# Substitutions in a minibinder against a Trm112p-like protein

The target was the Trm112p-like protein from an unclassified *Candidatus* Xiphinematobacter.

Target sequence: MFCVDSNYLLHIVRCPKSGQPLREAGALELEELNLRVCSGTLLNQLGQTVCQPLKAALIREDGNVAYPVRDDIPFLLLEEAITI

Starting binder sequence: SKKKIFEKLKKKLVKIEKIIELLKKAGLDELYRFYKKGYEKHKNIVKKYEKDPESVSENDLKSAYKSAESLMEIFKIGHDERLDEIKKILGMN

In silico complex, binder last:
Amino acid sequence: MFCVDSNYLLHIVRCPKSGQPLREAGALELEELNLRVCSGTLLNQLGQTVCQPLKAALIREDGNVAYPVRDDIPFLLLEEAITI
Amino acid sequence: SKKKIFEKLKKKLVKIEKIIELLKKAGLDELYRFYKKGYEKHKNIVKKYEKDPESVSENDLKSAYKSAESLMEIFKIGHDERLDEIKKILGMN
Repeated sequence: MFCVDSNYLLHIVRCPKSGQPLREAGALELEELNLRVCSGTLLNQLGQTVCQPLKAALIREDGNVAYPVRDDIPFLLLEEAITI
Repeated sequence: SKKKIFEKLKKKLVKIEKIIELLKKAGLDELYRFYKKGYEKHKNIVKKYEKDPESVSENDLKSAYKSAESLMEIFKIGHDERLDEIKKILGMN
């Protein structure tokens, strides 16, 4: 849980591109993403390599996109969308 | 170009301050606490730059600006009737 009050936040926000619900990444999902950060194979939707390990992320309902959470702030910006 | 990024960040924080005030008045306490925590971090970066611009890197300012931009986006895309009222007050459709 990336914020004490994050349940409300997750209820009111959606993917800025598709409108789909978002959920917190589980520990195993986050570990998988971070293995790809370390290997240089995790890309955002601009094709740029994600170079910083993720302490948290939100996963789009269809499982195809993640948004990083940095300092408890979900970066719900189209250029921050990570291709899963 | 650190000064340009800094001025843009300050402008975003003024808007975020107004959002925080209105969130508290509207009783959106969870969102208020979320925004206030984020705001305080960004305000500390602004204060540090004002005291000593050399103590804050361009990348630190860019990161803070992107984080402030994310707070604005969350406010814009959030679905709540009380948020819609606040958006109307601020002239944000």

All structures and binding effects described here were predicted by computation, and none was measured.

## Binder helices 2 and 3

The first design combined E73R and I77V and was predicted to bind worse than the starting sequence, which remained the running best. In helix 3, binder Glu73 had rested against target Leu77, and arginine also reached Leu76. Binder Ile77 had touched target Val13 and Leu76, whereas the shorter valine met Pro16 instead. Elsewhere, binder Ile74 gained contact with target Leu76, and binder Lys41 lost its salt bridge to target Asp71. Either substitution could have been responsible.

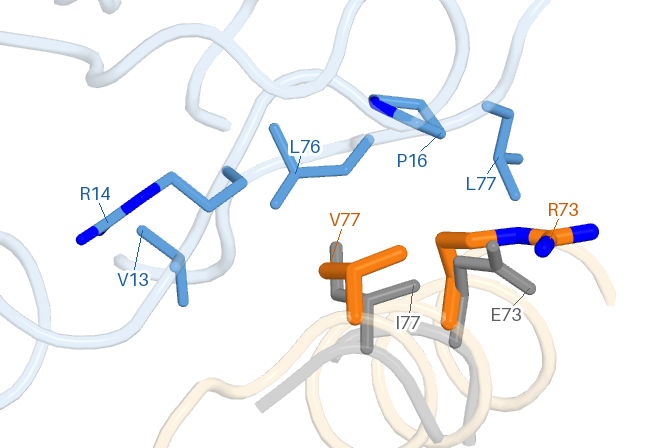
E73R and I77V near target Val13, Pro16, Leu76 and Leu77, with old side chains in gray, new ones in orange and target residues in blue. In every panel, a dashed line is a polar contact in that particular model; the text goes by what most predictions agree on, which may be fewer bonds.

Computationally, the binder carrying L31K and F34Y bound far less favorably than the running best. In helix 2, binder Leu31 had lain against target Tyr8 and Ile12, and binder Phe34 against target Leu9, Ile73 and Pro74. The variant could not be placed reliably, so its contacts were unknown. This largely nonpolar patch may have tolerated the added charge, the hydroxyl or both poorly.

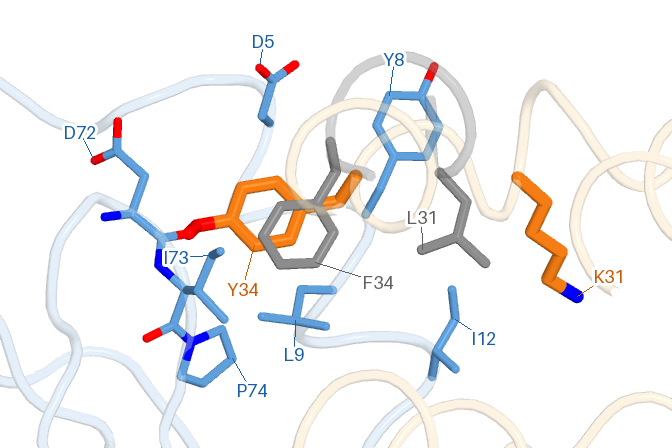
L31K and F34Y with target Tyr8, Leu9, Ile12, Ile73 and Pro74.

The predicted effect of E30A was neither stronger nor weaker binding. Binder Glu30 had touched target Asp5 and Tyr8, bringing its negative charge close to that of the aspartate. Alanine kept those contacts without the charge, and binder Lys66 gained a salt bridge to target Glu79. The apparent repulsion therefore seemed to cost little, and the substitution was not retained.

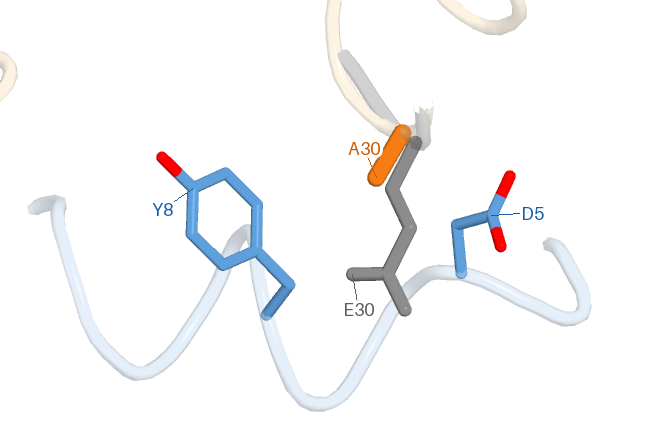
E30A beside target Asp5 and Tyr8.

Given E73Q, the binder was expected to bind the target better. Binder Glu73 had contacted target Leu77, while glutamine also lay against Leu76 and formed a hydrogen bond to its backbone. Binder Lys66 again paired with target Glu79. Unlike a carboxylate, an amide can donate a hydrogen bond, and it brings no negative charge to this acidic region, which plausibly explained the gain. This design became the running best.

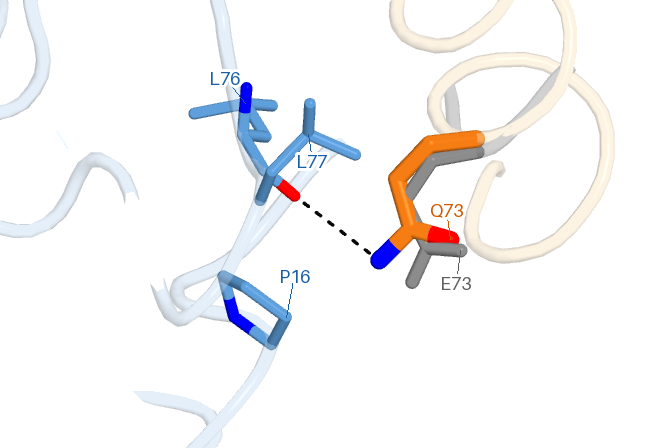
E73Q with target Pro16, Leu76 and Leu77.

## The surface around target Tyr8, Ile12 and Val13

The design carrying D80E and L83I compared very unfavorably with the running best in computed binding. In the loop after helix 3, binder Asp80 had hydrogen-bonded to target Tyr8, and binder Leu83 in helix 4 had grazed target Ile12. No dependable model of the new complex emerged. Both changes were chemically conservative, suggesting that side-chain length or branching mattered here.

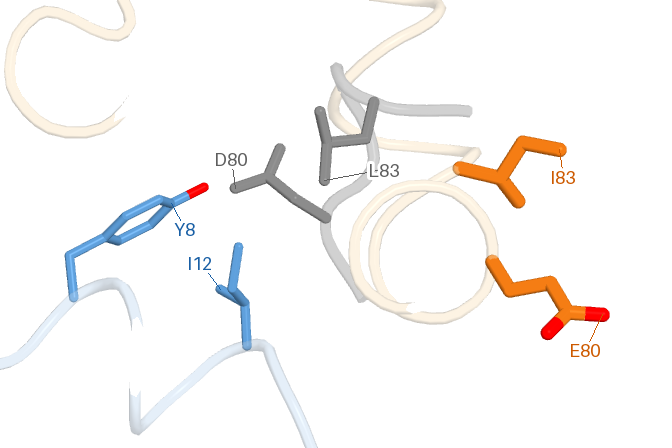
D80E and L83I, overlaid on the earlier design's pose, near target Tyr8 and Ile12.

Together, E30V and S67N were predicted to leave binding about as strong as before. Valine preserved the contacts of binder Glu30 with target Asp5 and Tyr8 while removing the charge. Binder Ser67 had touched target Phe75, and asparagine added contact with target Ile73 and a hydrogen bond to Asp71. Binder Lys66, however, lost contact with target Leu77. With no net benefit, neither substitution was kept.

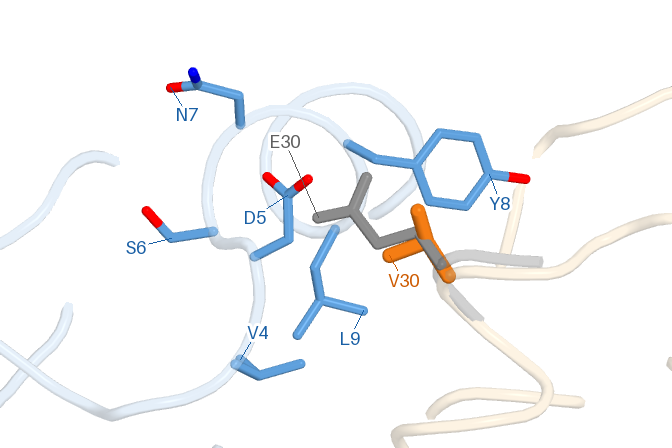
E30V beside the target segment from Val4 to Leu9.

With I77V alone, the binder was predicted to bind worse than the running best. As before, binder residue 77 exchanged target Val13 and Leu76 for Pro16. Binder Gln73 also lost its hydrogen bond to the target backbone, and binder Lys66 its salt bridge to target Glu79. Isoleucine's extra carbon probably helped seat this end of helix 3, and it was retained.

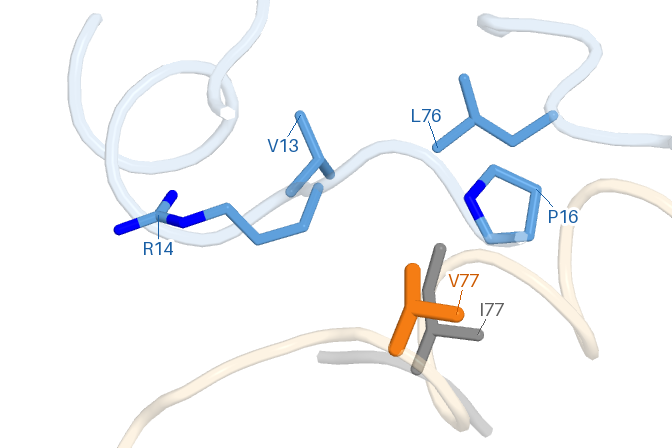
I77V among target Val13, Arg14, Pro16 and Leu76.

In the calculations, the binder carrying only L83I bound unfavorably relative to the running best. Binder Leu83 had made marginal contact with target Ile12, and isoleucine merely brushed Tyr8 and Ile12, so the contacts did not explain the loss. Branching near the backbone may have suited helix 4 less well. The larger penalty for the earlier pair suggested that D80E had added harm of its own.

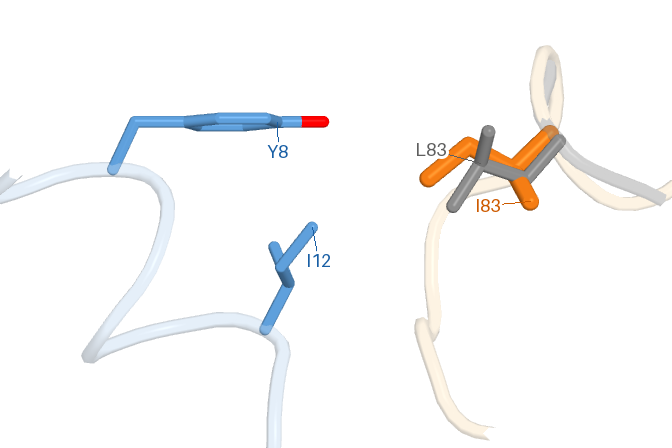
L83I near target Tyr8 and Ile12.

The expected effect of I74M was much weaker binding. Binder Ile74 had rested on target Pro74, and methionine extended to Val13 and Leu76 as well. Around it, binder Ile77 traded target Val13 for Pro16, and binder Phe34 gained contact with target Asp72. The hydrogen bond from binder Gln73 and the salt bridge between binder Lys66 and target Glu79 disappeared. The longer side chain appeared to gain its contacts by displacing its neighbors.

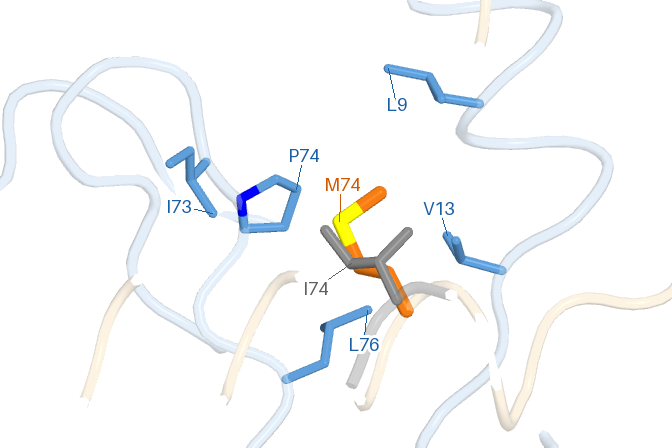
I74M with target Leu9, Val13, Ile73, Pro74 and Leu76.

Once given H79A, the binder was expected to bind less well. Binder His79 had formed a backbone-to-backbone hydrogen bond with target Ile12, and alanine preserved it. The contacts thus offered no explanation, although the side chain might have influenced the loop's preferred shape.

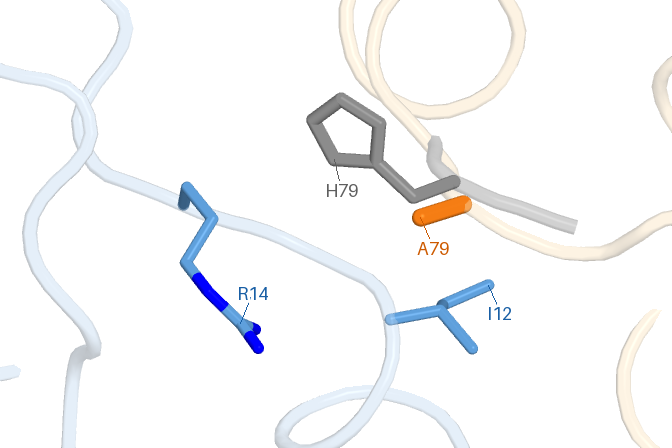
H79A beside target Ile12 and Arg14.

## The target segment from Phe75 to Glu80

Computationally, the K66S design bound less favorably than the running best. Binder Lys66 had lain along target Phe75 and Leu77 and formed a salt bridge with Glu79. Serine scarcely reached target Phe75, Leu77 or Glu80. Lysine probably suited this site because its long chain could cover nonpolar residues while its amine reached an acidic one.

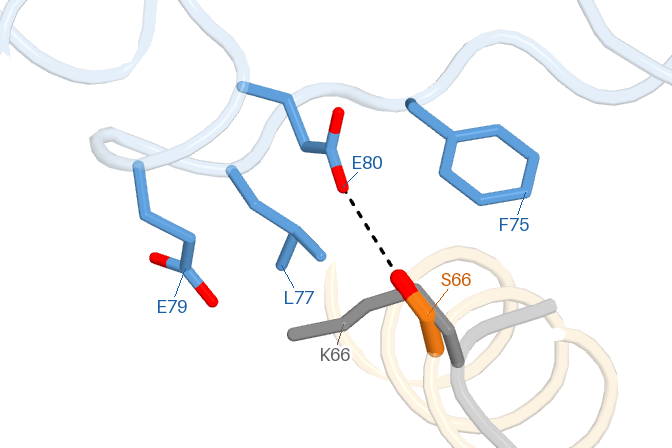
K66S with target Phe75, Leu77, Glu79 and Glu80.

The predicted consequence of K66V with I77F was a large loss of binding strength. Binder Val66 kept contact with target Phe75 and Leu77 but could form no salt bridge, and binder Phe77 met target Pro16 in place of Val13 and Leu76. Binder Gln73 lost its hydrogen bond. Binder Ile74 gained target Val13 and Leu76, binder His79 settled against target Ile12, and binder Glu69 no longer lay close to target Glu79, but these changes evidently did not compensate. The share due to each substitution was unresolved.

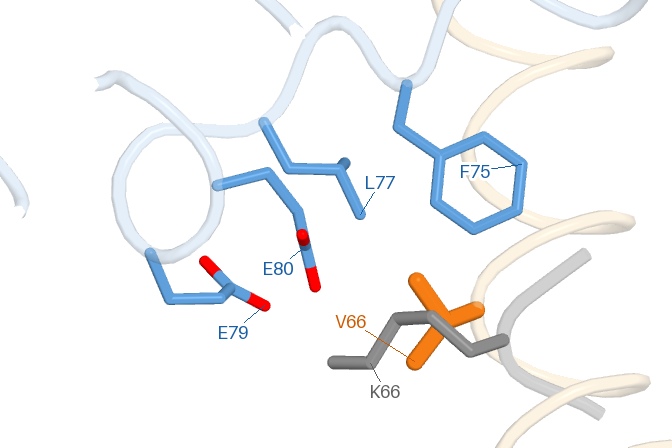
K66V facing target Phe75, Leu77, Glu79 and Glu80.

With E69R and H79D, the binder was predicted to bind better. Binder Glu69 had faced the like charge of target Glu79, whereas arginine formed a salt bridge with it and leaned on target Leu77. Binder Lys66 gave up its own bridge to that glutamate and came against target Glu80. Binder Asp79 kept histidine's backbone hydrogen bond to target Ile12. Turning repulsion into attraction was a plausible cause, although neither substitution was tested alone. Both joined E73Q in the running best.

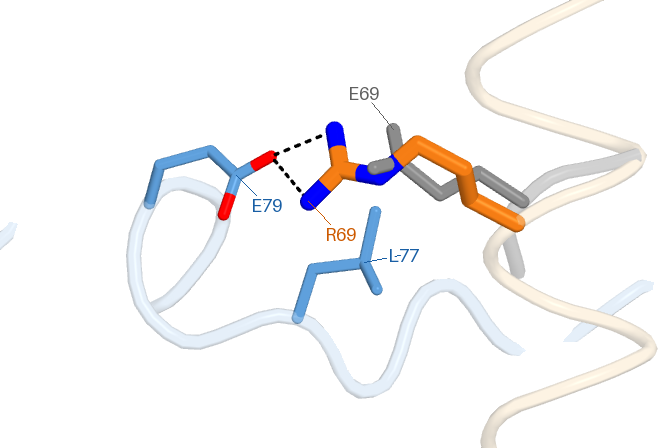
E69R beside target Leu77 and Glu79.

## The end of binder helix 3 and the adjoining loop

The binder carrying M72I and I77V was computed to bind comparably to the new running best and was not adopted. Neither methionine nor isoleucine at binder position 72 touched the target consistently. Binder Val77 again left target Val13 and Leu76, this time for Arg14 and Pro16. Meanwhile, binder Ile74 reached target Leu76, and binder Asp79 formed a salt bridge with target Arg14. That bridge, unavailable to the earlier valine designs, may have offset valine's cost, though M72I could also have contributed.

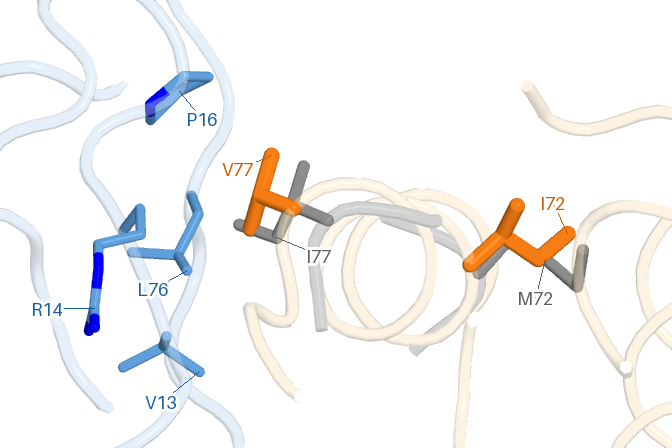
M72I and I77V with target Val13, Arg14, Pro16 and Leu76.

The predicted result of Q73S and D79P was far weaker binding. Binder Ser73 still hydrogen-bonded to the backbone of target Leu76 but lacked glutamine's close fit against Leu76 and Leu77. Binder Pro79 touched target Ile12 without the former backbone hydrogen bond, consistent with proline's lack of an amide hydrogen. Binder Ile77 shifted from target Val13 to Arg14, binder Phe34 lost target Pro74, and binder Lys37 lost its salt bridge to target Asp72. Either substitution could have started this widespread disruption.

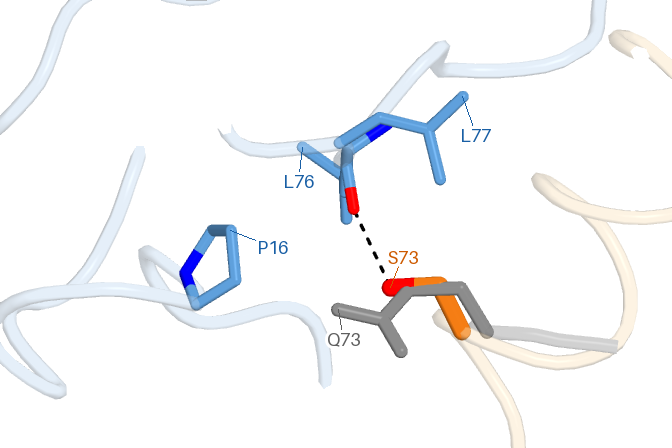
Q73S near target Pro16, Leu76 and Leu77.

## Target Asp71 and the binder loop

Given K41R and G78A, the binder was expected to bind about as well as the running best, which stayed unchanged. Arginine kept the contact of binder Lys41 with target Asp71 but not the salt bridge. Binder Ala78 sat against target Ile12, which glycine had only skimmed. Binder Arg82 gained a hydrogen bond to target Tyr8, while binder Gln73 lost its bond to target Leu76. Gains and losses may have roughly cancelled.

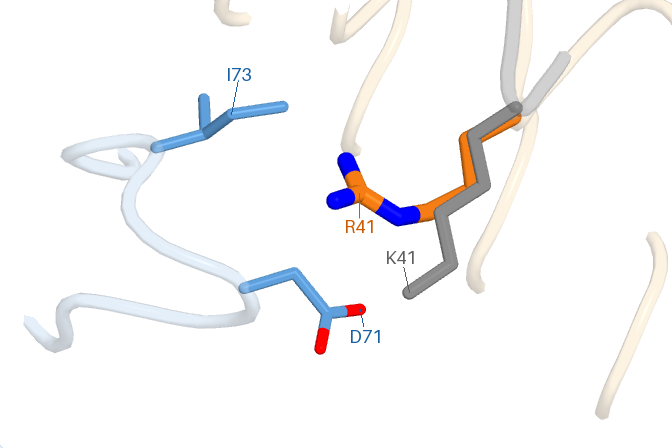
K41R beside target Asp71 and Ile73.

Computationally, the design carrying K41H and D79V bound far less favorably than the running best. Binder His41 hardly reached target Asp71, losing lysine's salt bridge, and binder Val79 lost the backbone bond to target Ile12 with no lasting contact in its place. Binder Gln73 parted from target Leu76, and binder Lys66 from target Glu80. New hydrogen bonds from binder Ser70 to the target backbone at Pro74 and Leu76, and contact between binder Ile74 and target Val13, apparently could not make up the loss. Neither substitution could be singled out.

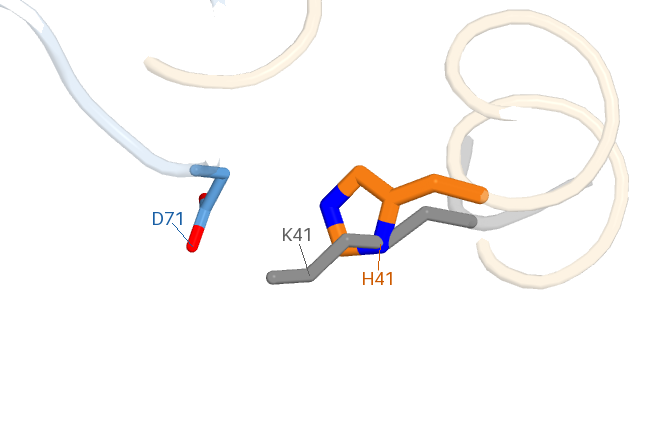
K41H beside target Asp71.

## The interface as a whole

The best design overall carried E69R, E73Q and H79D. It was predicted to bind far better than the starting sequence, and its interface was modelled with confidence.

Final binder sequence: SKKKIFEKLKKKLVKIEKIIELLKKAGLDELYRFYKKGYEKHKNIVKKYEKDPESVSENDLKSAYKSARSLMQIFKIGDDERLDEIKKILGMN

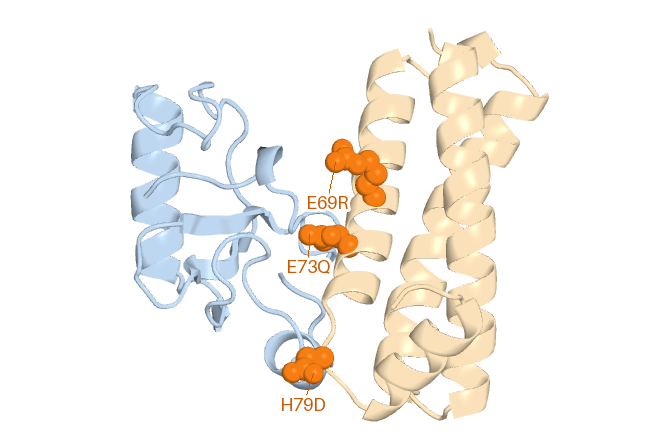
The final complex, with the target in pale blue, the binder in pale orange and side chains that differ from the start as orange spheres.

The predictions favored a binder with a closely fitted nonpolar center. Binder Leu31 and Phe34 covered target Tyr8, Leu9, Ile12, Ile73 and Pro74, while binder Leu71, Ile74 and Ile77 met target Ile73, Pro74, Val13 and Leu76. Binder Ser67 and Ser70 lay against target Phe75.

Around this center, the favored arrangement set long, positive side chains against the target's acids, with binder Lys37, Lys41, Lys66 and Arg69 facing target Asp72, Asp71, Glu80 and Glu79, respectively. Binder position 73 did best with neutral glutamine, which combined nonpolar contact with a hydrogen bond to the target backbone. In the loop, the backbone of binder Asp79 bonded to target Ile12, and binder Asp80 to target Tyr8. Binder positions 30 and 67 appeared tolerant of change.

The predictions argued against serine at binder position 66, methionine at 74, alanine at 79 and isoleucine at 83, and valine at 77 was at best neutral. Less directly, paired substitutions cautioned against added polarity at 31 and 34, an aromatic ring at 77, proline or valine at 79 and a longer acid at 80. Extra contacts generally brought no predicted gain when existing hydrogen bonds and salt bridges were lost in the exchange.